# Side-chain swaps in a minibinder against a fungal NTF2-like protein

The target was an NTF2-like protein from Aspergillaceae.

Target sequence: MAFQLYIPKNLEFRDYIAIVQTARAFADGYDKKDALRLCAVIGPQIEVDYRLVSDTILSKTYNQEDFIAEFLSPELLGNRRLLTQHLLGQCYFKSVSPSEIVVQWQQIAGHGRWMESSHPLKKQVDKTSDGRTYMEQRYTKIDECWKIAGLKPSMLYESGEFEDVVGEQ

Starting binder: DRRPTPAEVDRIIRDEAPMFKPATVREIARRSRSPRQFRRVLRRVRAAVVLGGASRGETRSELVRREVRRS

In silico complex, binder last:
Amino acid sequence: MAFQLYIPKNLEFRDYIAIVQTARAFADGYDKKDALRLCAVIGPQIEVDYRLVSDTILSKTYNQEDFIAEFLSPELLGNRRLLTQHLLGQCYFKSVSPSEIVVQWQQIAGHGRWMESSHPLKKQVDKTSDGRTYMEQRYTKIDECWKIAGLKPSMLYESGEFEDVVGEQ
Amino acid sequence: DRRPTPAEVDRIIRDEAPMFKPATVREIARRSRSPRQFRRVLRRVRAAVVLGGASRGETRSELVRREVRRS
């Protein structure tokens, strides 16, 4: 079957802006290690589906508080030597309905190991790793607000040595 | 140091690594020489998958062996 370009019929511009702003605030929540931003943009539950990345872990639905505690833990994004930038490219809407929007982002997950001796205004890194990914997000409308309720990443490739970046805790 | 017992592995699966498929945790336990290495490999495999350090096309066994070798 040939590719069919999806053009949403019923996507209001205000909803488009909400999705873009929410996705950026989520990325900033990761990158700034900011629990308040994550709390503001995630629904009461969030399904995290890593089946396209690895066969080592289960798909899991978290309540909001547990997701934030897990993902900002020192073993993950809370690692103080781990600097990140989840850079979003263009999005592609996969489906749009009054209560649910599915969108896929091009994403670079940039990682650097911070040299703590470096000047705080000129942070330097000695190890880097970048993941070239696609991030599928599912949004649900809750109290007239679009919230993230699902994440389904896939990995294209990694450059650098991620294991060197995170190191020993 | 001794490897964890099957009962200890089951408790870790339930309480400390609920994200992992049980087979993954058991493989890490089997390949690890000590409880400290076992827990370190668990943390590294989780970080690799969640933070995007796993290569496309890597199998579970390939990822686990890589992380055991690094520890």

All structures and outcomes here came from prediction, and none from experiment.

## Round 1: R66V

The binder's R66, in helix 4, formed a salt bridge with the target's E163. Swapping it for valine was expected to reduce affinity, so the starting design remained the running best. The variant could not be placed reliably on the target. Valine is short and uncharged, so losing the ion pair was a plausible cause.

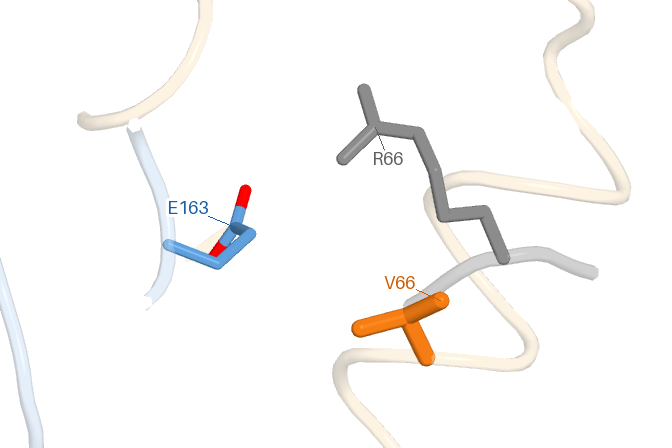
R66V beside the target's E163, with the old side chain gray, the new one orange and target residues blue. Here and below, any dashes link polar atoms that lie close in one sampled model; a bond that most other predictions lack is treated as absent in the text.

## Round 2: V45L

V45, in the binder's helix 3, only grazed the target's T56. Leucine there made a poorer predicted binder and was dropped. No dependable binding mode emerged, and such a faint original contact did little to explain why.

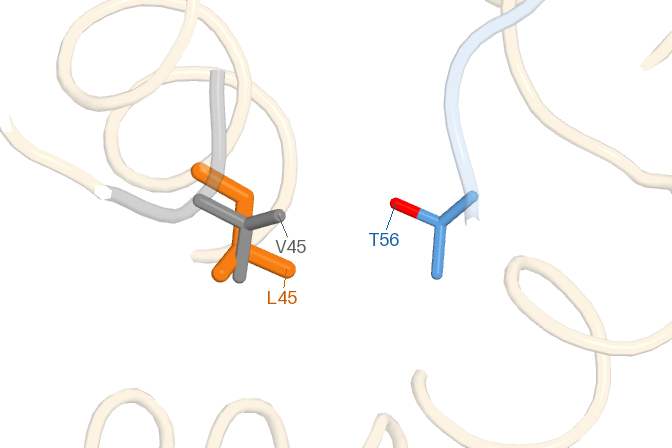
V45L with the target's T56.

## Round 3: K21M

The binder's loop residue K21 lay against target T56, I57 and L58, hydrogen-bonded to the backbone of D55, and shared a backbone-to-backbone hydrogen bond with T56. Methionine left predicted affinity about unchanged and was not adopted. It kept the T56 backbone bond and the packing on T56 and L58, but lost D55 and I57. The positive charge therefore seemed dispensable.

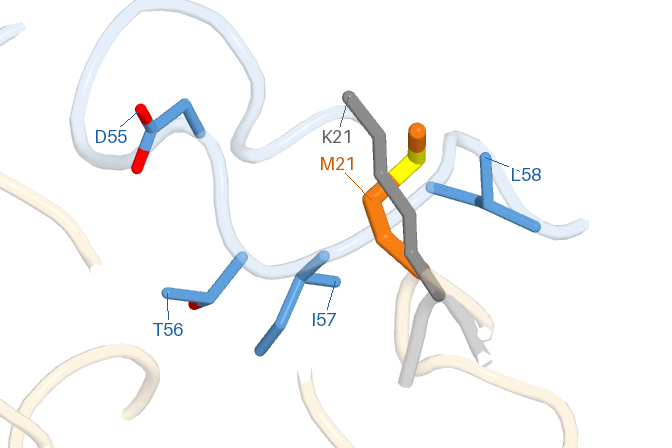
K21M with target residues D55, T56, I57 and L58.

## Round 4: R46K

In helix 3, the binder's R46 made salt bridges to the target's E70 and E75. The swap to lysine was expected to enhance affinity, and it became the running best. K46 preserved both bridges and also packed against E75, while the binder's M19 picked up contact with E70. The slimmer cation may have fitted more comfortably between the two acids.

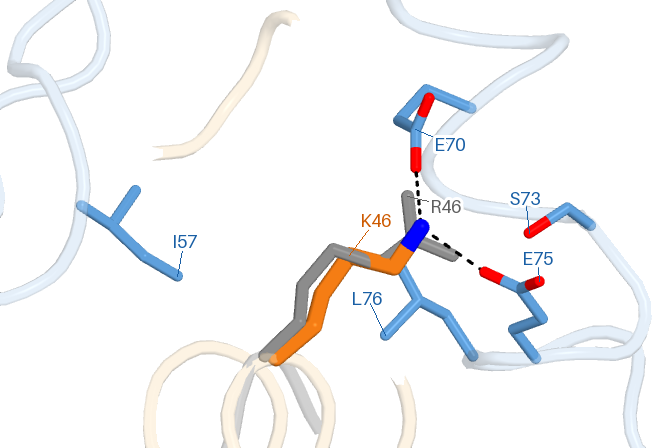
R46K with target residues I57, E70, S73, E75 and L76.

## Round 5: F20V, R40Y and R66Y

The binder's loop residue F20 rested on target I57, while R40 (helix 3) and R66 (helix 4) paired with target E168 and E163, respectively. Changing all three gave a much poorer predicted binder, which was discarded. Its position on the target was uncertain. Two ion pairs and an aromatic contact had been given up together, so no single swap could be blamed.

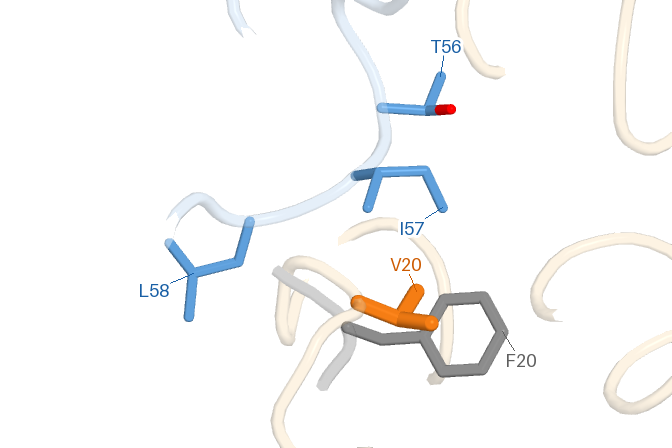
F20V with target residues T56, I57 and L58.

## Round 6: V50Y

The binder's V50, in helix 3, touched the target's F71 and L76. Tyrosine was expected to enhance affinity greatly and joined K46 in the running best. Its ring kept those contacts and extended to the target's V48, Y50 and I57, while its hydroxyl hydrogen-bonded to target Y62. Valine had apparently underfilled a hydrophobic pocket that also offered a polar partner. The gain came despite the binder's R40 losing its bridge to target E168.

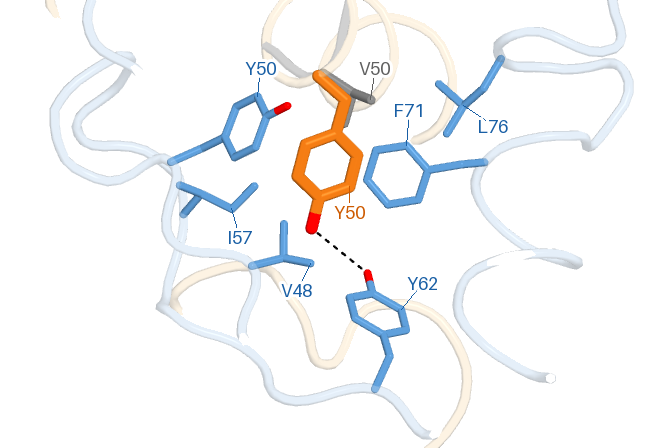
V50Y with target residues V48, Y50, I57, Y62, F71 and L76.

## Round 7: V49M

Next door, the binder's V49 nestled against target Y50, S54 and I57. With methionine there, the design was a far poorer predicted binder, and valine stayed. The modelling found no trustworthy arrangement for the complex. This spot may have had room for a compact, branched side chain but not a long one.

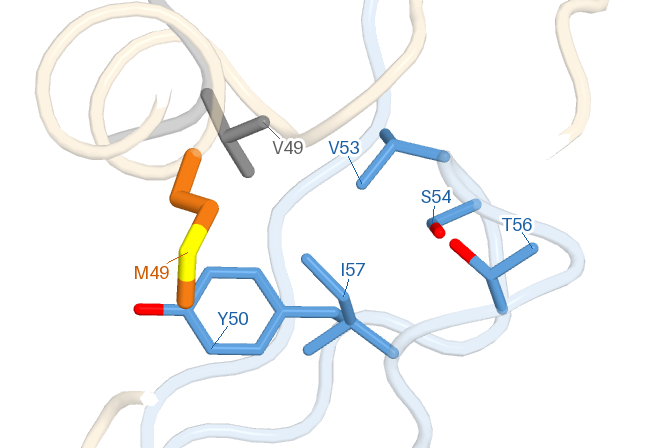
V49M with target residues Y50, V53, S54, T56 and I57.

## Round 8: R66K

The binder's R66, still bridged to target E163, was swapped for lysine. Expected affinity hardly moved, and the running best kept its arginine. Lysine maintained the bridge and packed on E163, and the binder's R44 gained a hydrogen bond to the backbone of target G167. Taken with round 1, this suggested that a long, positive side chain mattered more than which one it was.

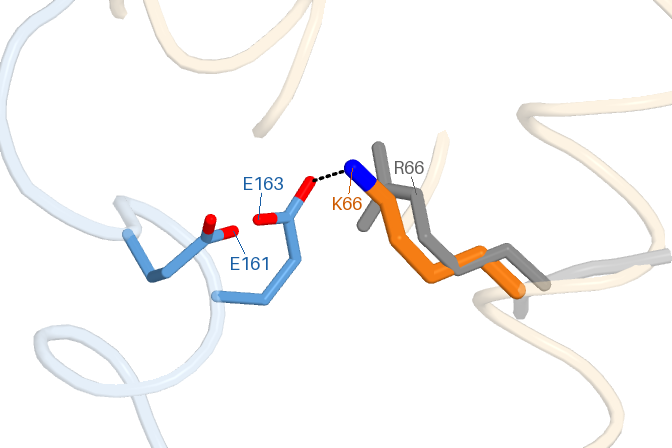
R66K with target residues E161 and E163.

## Round 9: K46E

The binder's K46 packed on target E70 and formed salt bridges with both E70 and E75. Reversing its charge was expected to reduce affinity sharply, so the swap was rejected. No credible bound structure resulted. A carboxylate between two target glutamates would probably have turned attraction into repulsion.

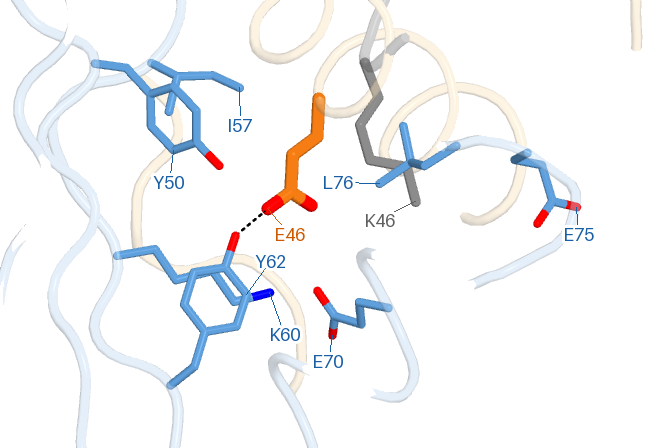
K46E with target residues Y50, I57, K60, Y62, E70, E75 and L76.

## Round 10: K21R

The binder's K21 ran along target D55 through L58, hydrogen-bonding to the backbones of D55 and T56. Arginine made a poorer predicted binder and was not kept. It touched only L58, both hydrogen bonds disappeared, and the binder's F20 came off target T56. A new backbone bond from binder G53 to target E158 evidently did not compensate. Since methionine had preserved the T56 backbone bond and been tolerated, the loop's fit probably counted for more than its charge.

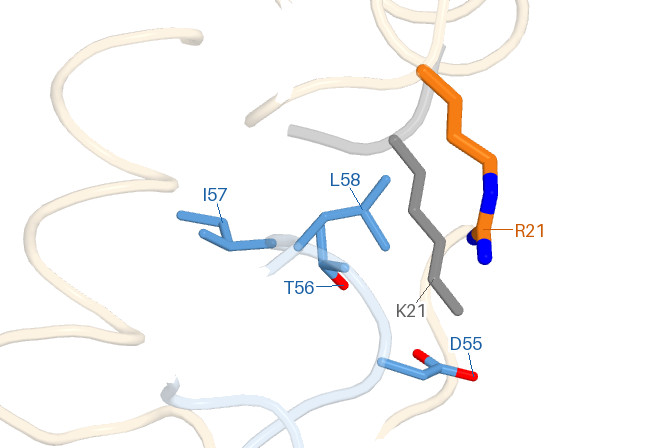
K21R with target residues D55, T56, I57 and L58.

## Round 11: R43I

R43, in the binder's helix 3, leaned on the target's E75. Isoleucine was expected to reduce affinity, leaving the running best as it was. It still touched E75, but three other binder contacts were lost: F20 with target T56, R44 with E168, and K46's packing on E70. The swap may have shifted the helix, or removed helpful positive charge near an acidic surface.

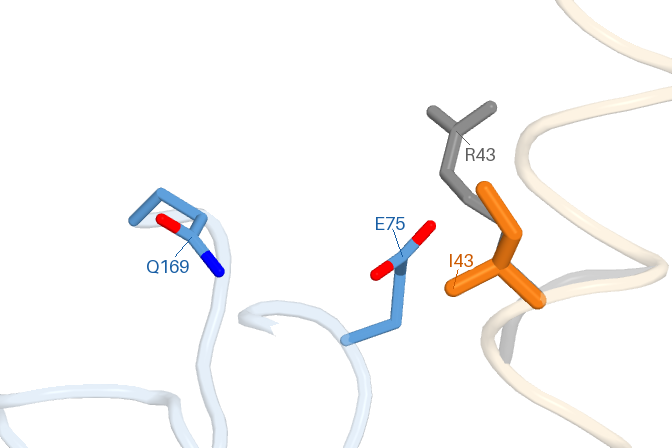
R43I with target residues E75 and Q169.

## Round 12: Y50I

The binder's Y50 contacted target V48, Y50, I57, F71 and L76 and hydrogen-bonded to Y62. The isoleucine version was a poorer predicted binder, so tyrosine remained. Isoleucine reached the target's Y50, F71 and L76 but missed V48, I57 and Y62. Hydrophobicity alone seemed insufficient, though the value of the ring could not be separated from that of the hydroxyl.

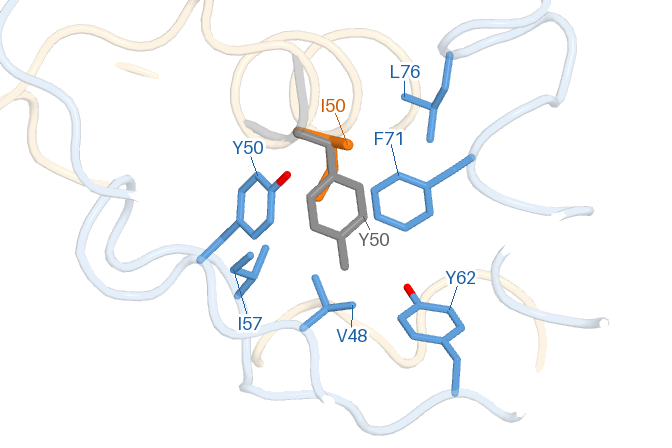
Y50I with target residues V48, Y50, I57, Y62, F71 and L76.

## Round 13: R33G, R66K and E67Q

The binder's R33 sat in a loop with no consistent target contact. In helix 4, R66 bridged to target E163, and E67 held its own negative charge close to that same glutamate. Together, the swaps were expected to enhance affinity, and all three entered the running best.

G33 also stayed off the target, K66 kept the bridge and added packing, and Q67 both packed on and hydrogen-bonded to E163. Elsewhere, binder A48 met target F162 and binder R70 bridged to D164, while binder R44 traded E168 for the G167 backbone. Relief of repulsion at position 67 was an appealing explanation, since R66K alone had changed little, but neither E67Q nor R33G was tested separately.

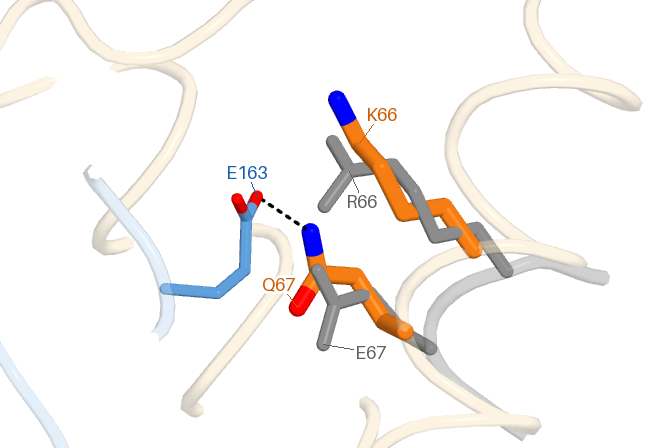
R66K and E67Q with the target's E163.

## Round 14: K46R, Y50I and K66R

The binder's K46 packed on and bridged to target E70 and E75, its Y50 filled the pocket by target Y62, and its K66 packed on and bridged to E163. This triple swap yielded a much poorer predicted binder and was set aside. Both arginines kept the salt bridges without the packing, and isoleucine again missed target V48, I57 and Y62. Rounds 4 and 12 suggested that the penalties at positions 46 and 50 had added up, although this round could not apportion them.

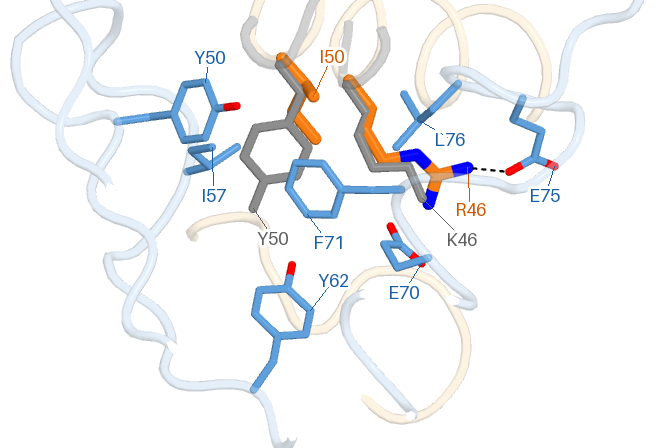
Y50I and K46R with target residues Y50, I57, Y62, E70, F71, E75 and L76.

## Round 15: V45L

By now the binder's V45 packed against target T56. In this background too, leucine was expected to reduce affinity, and it was not carried forward. L45 still touched T56, but binder A48 lost target F162 and binder Q67 no longer packed on E163. The larger side chain may have nudged the helices out of position, which would also fit round 2.

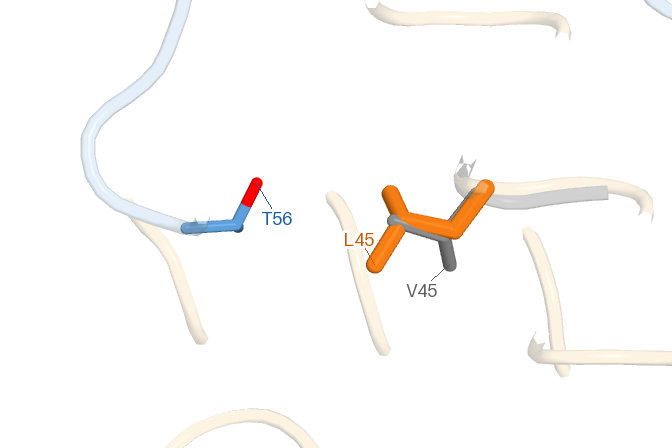
V45L with the target's T56.

## Round 16: Y50E, L51F and R70L

The binder's Y50 occupied the pocket by target Y62. Its neighbor L51 packed on target L76, L77 and F162 and made a backbone hydrogen bond to H111, while R70 in helix 4 touched E163 and bridged to D164. A steep drop in affinity was expected from the combination, and the running best stood. The complex could not be modelled with confidence. Charge in a hydrophobic pocket, extra bulk at position 51 and a lost ion pair were all possible causes.

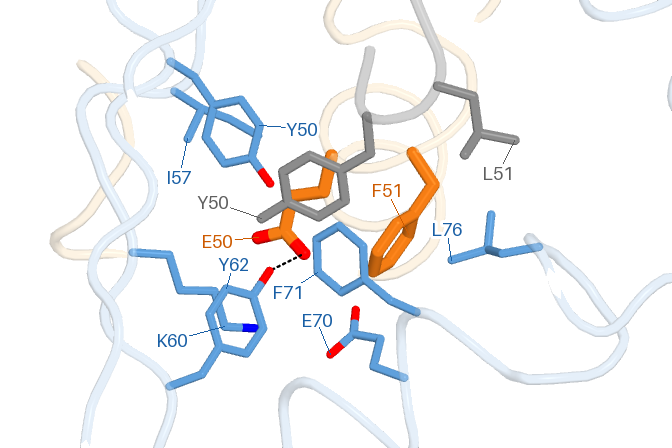
Y50E and L51F with target residues Y50, I57, K60, Y62, E70, F71 and L76.

## The resulting design

The best design overall came from round 13 and carried R33G, R46K, V50Y, R66K and E67Q. It was a far better predicted binder than the start, with a confidently modelled interface.

Final binder: DRRPTPAEVDRIIRDEAPMFKPATVREIARRSGSPRQFRRVLRRVKAAVYLGGASRGETRSELVRKQVRRS

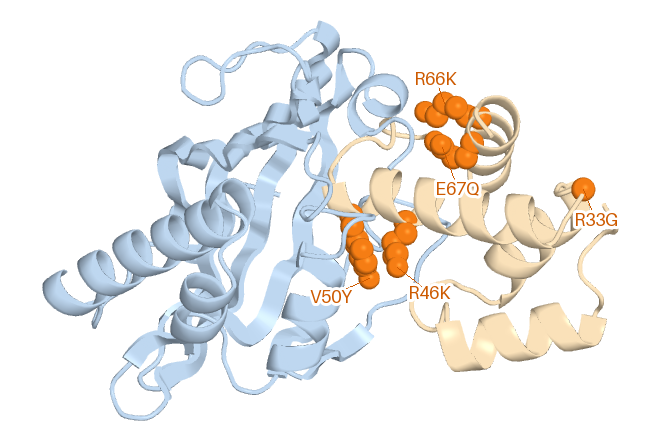
The whole final complex, with the target pale blue, the binder pale orange and side chains that differ from the start as orange spheres.

## What this target wants from a binder

The predictions favored a hydrophobic anchor on helix 3. Tyrosine at binder position 50 gave the largest modelled gain, filling the pocket around target V48, Y50, I57, F71 and L76 and bonding to Y62. Beside it, valine was preferred over longer side chains at binder positions 45 and 49. Binder L51 covered target L76, L77 and F162, though it was never varied alone.

Around that anchor, the predictions favored positive charge facing the target's acids: lysine over arginine at binder position 46 for E70 and E75, arginine at 43 beside E75, and either cation at 66 for E163. Neutral glutamine at binder position 67 belonged to a favorable combination. The binder's loop at 19 to 21 held target T56 through L58 with backbone bonds and packing, and accepted lysine or methionine at 21.

The changes to avoid, by these predictions, were an acid at binder position 46, a smaller aliphatic residue at 50, lengthening 45 or 49, arginine at 21, and short hydrophobic replacements for the cations at 43 and 66.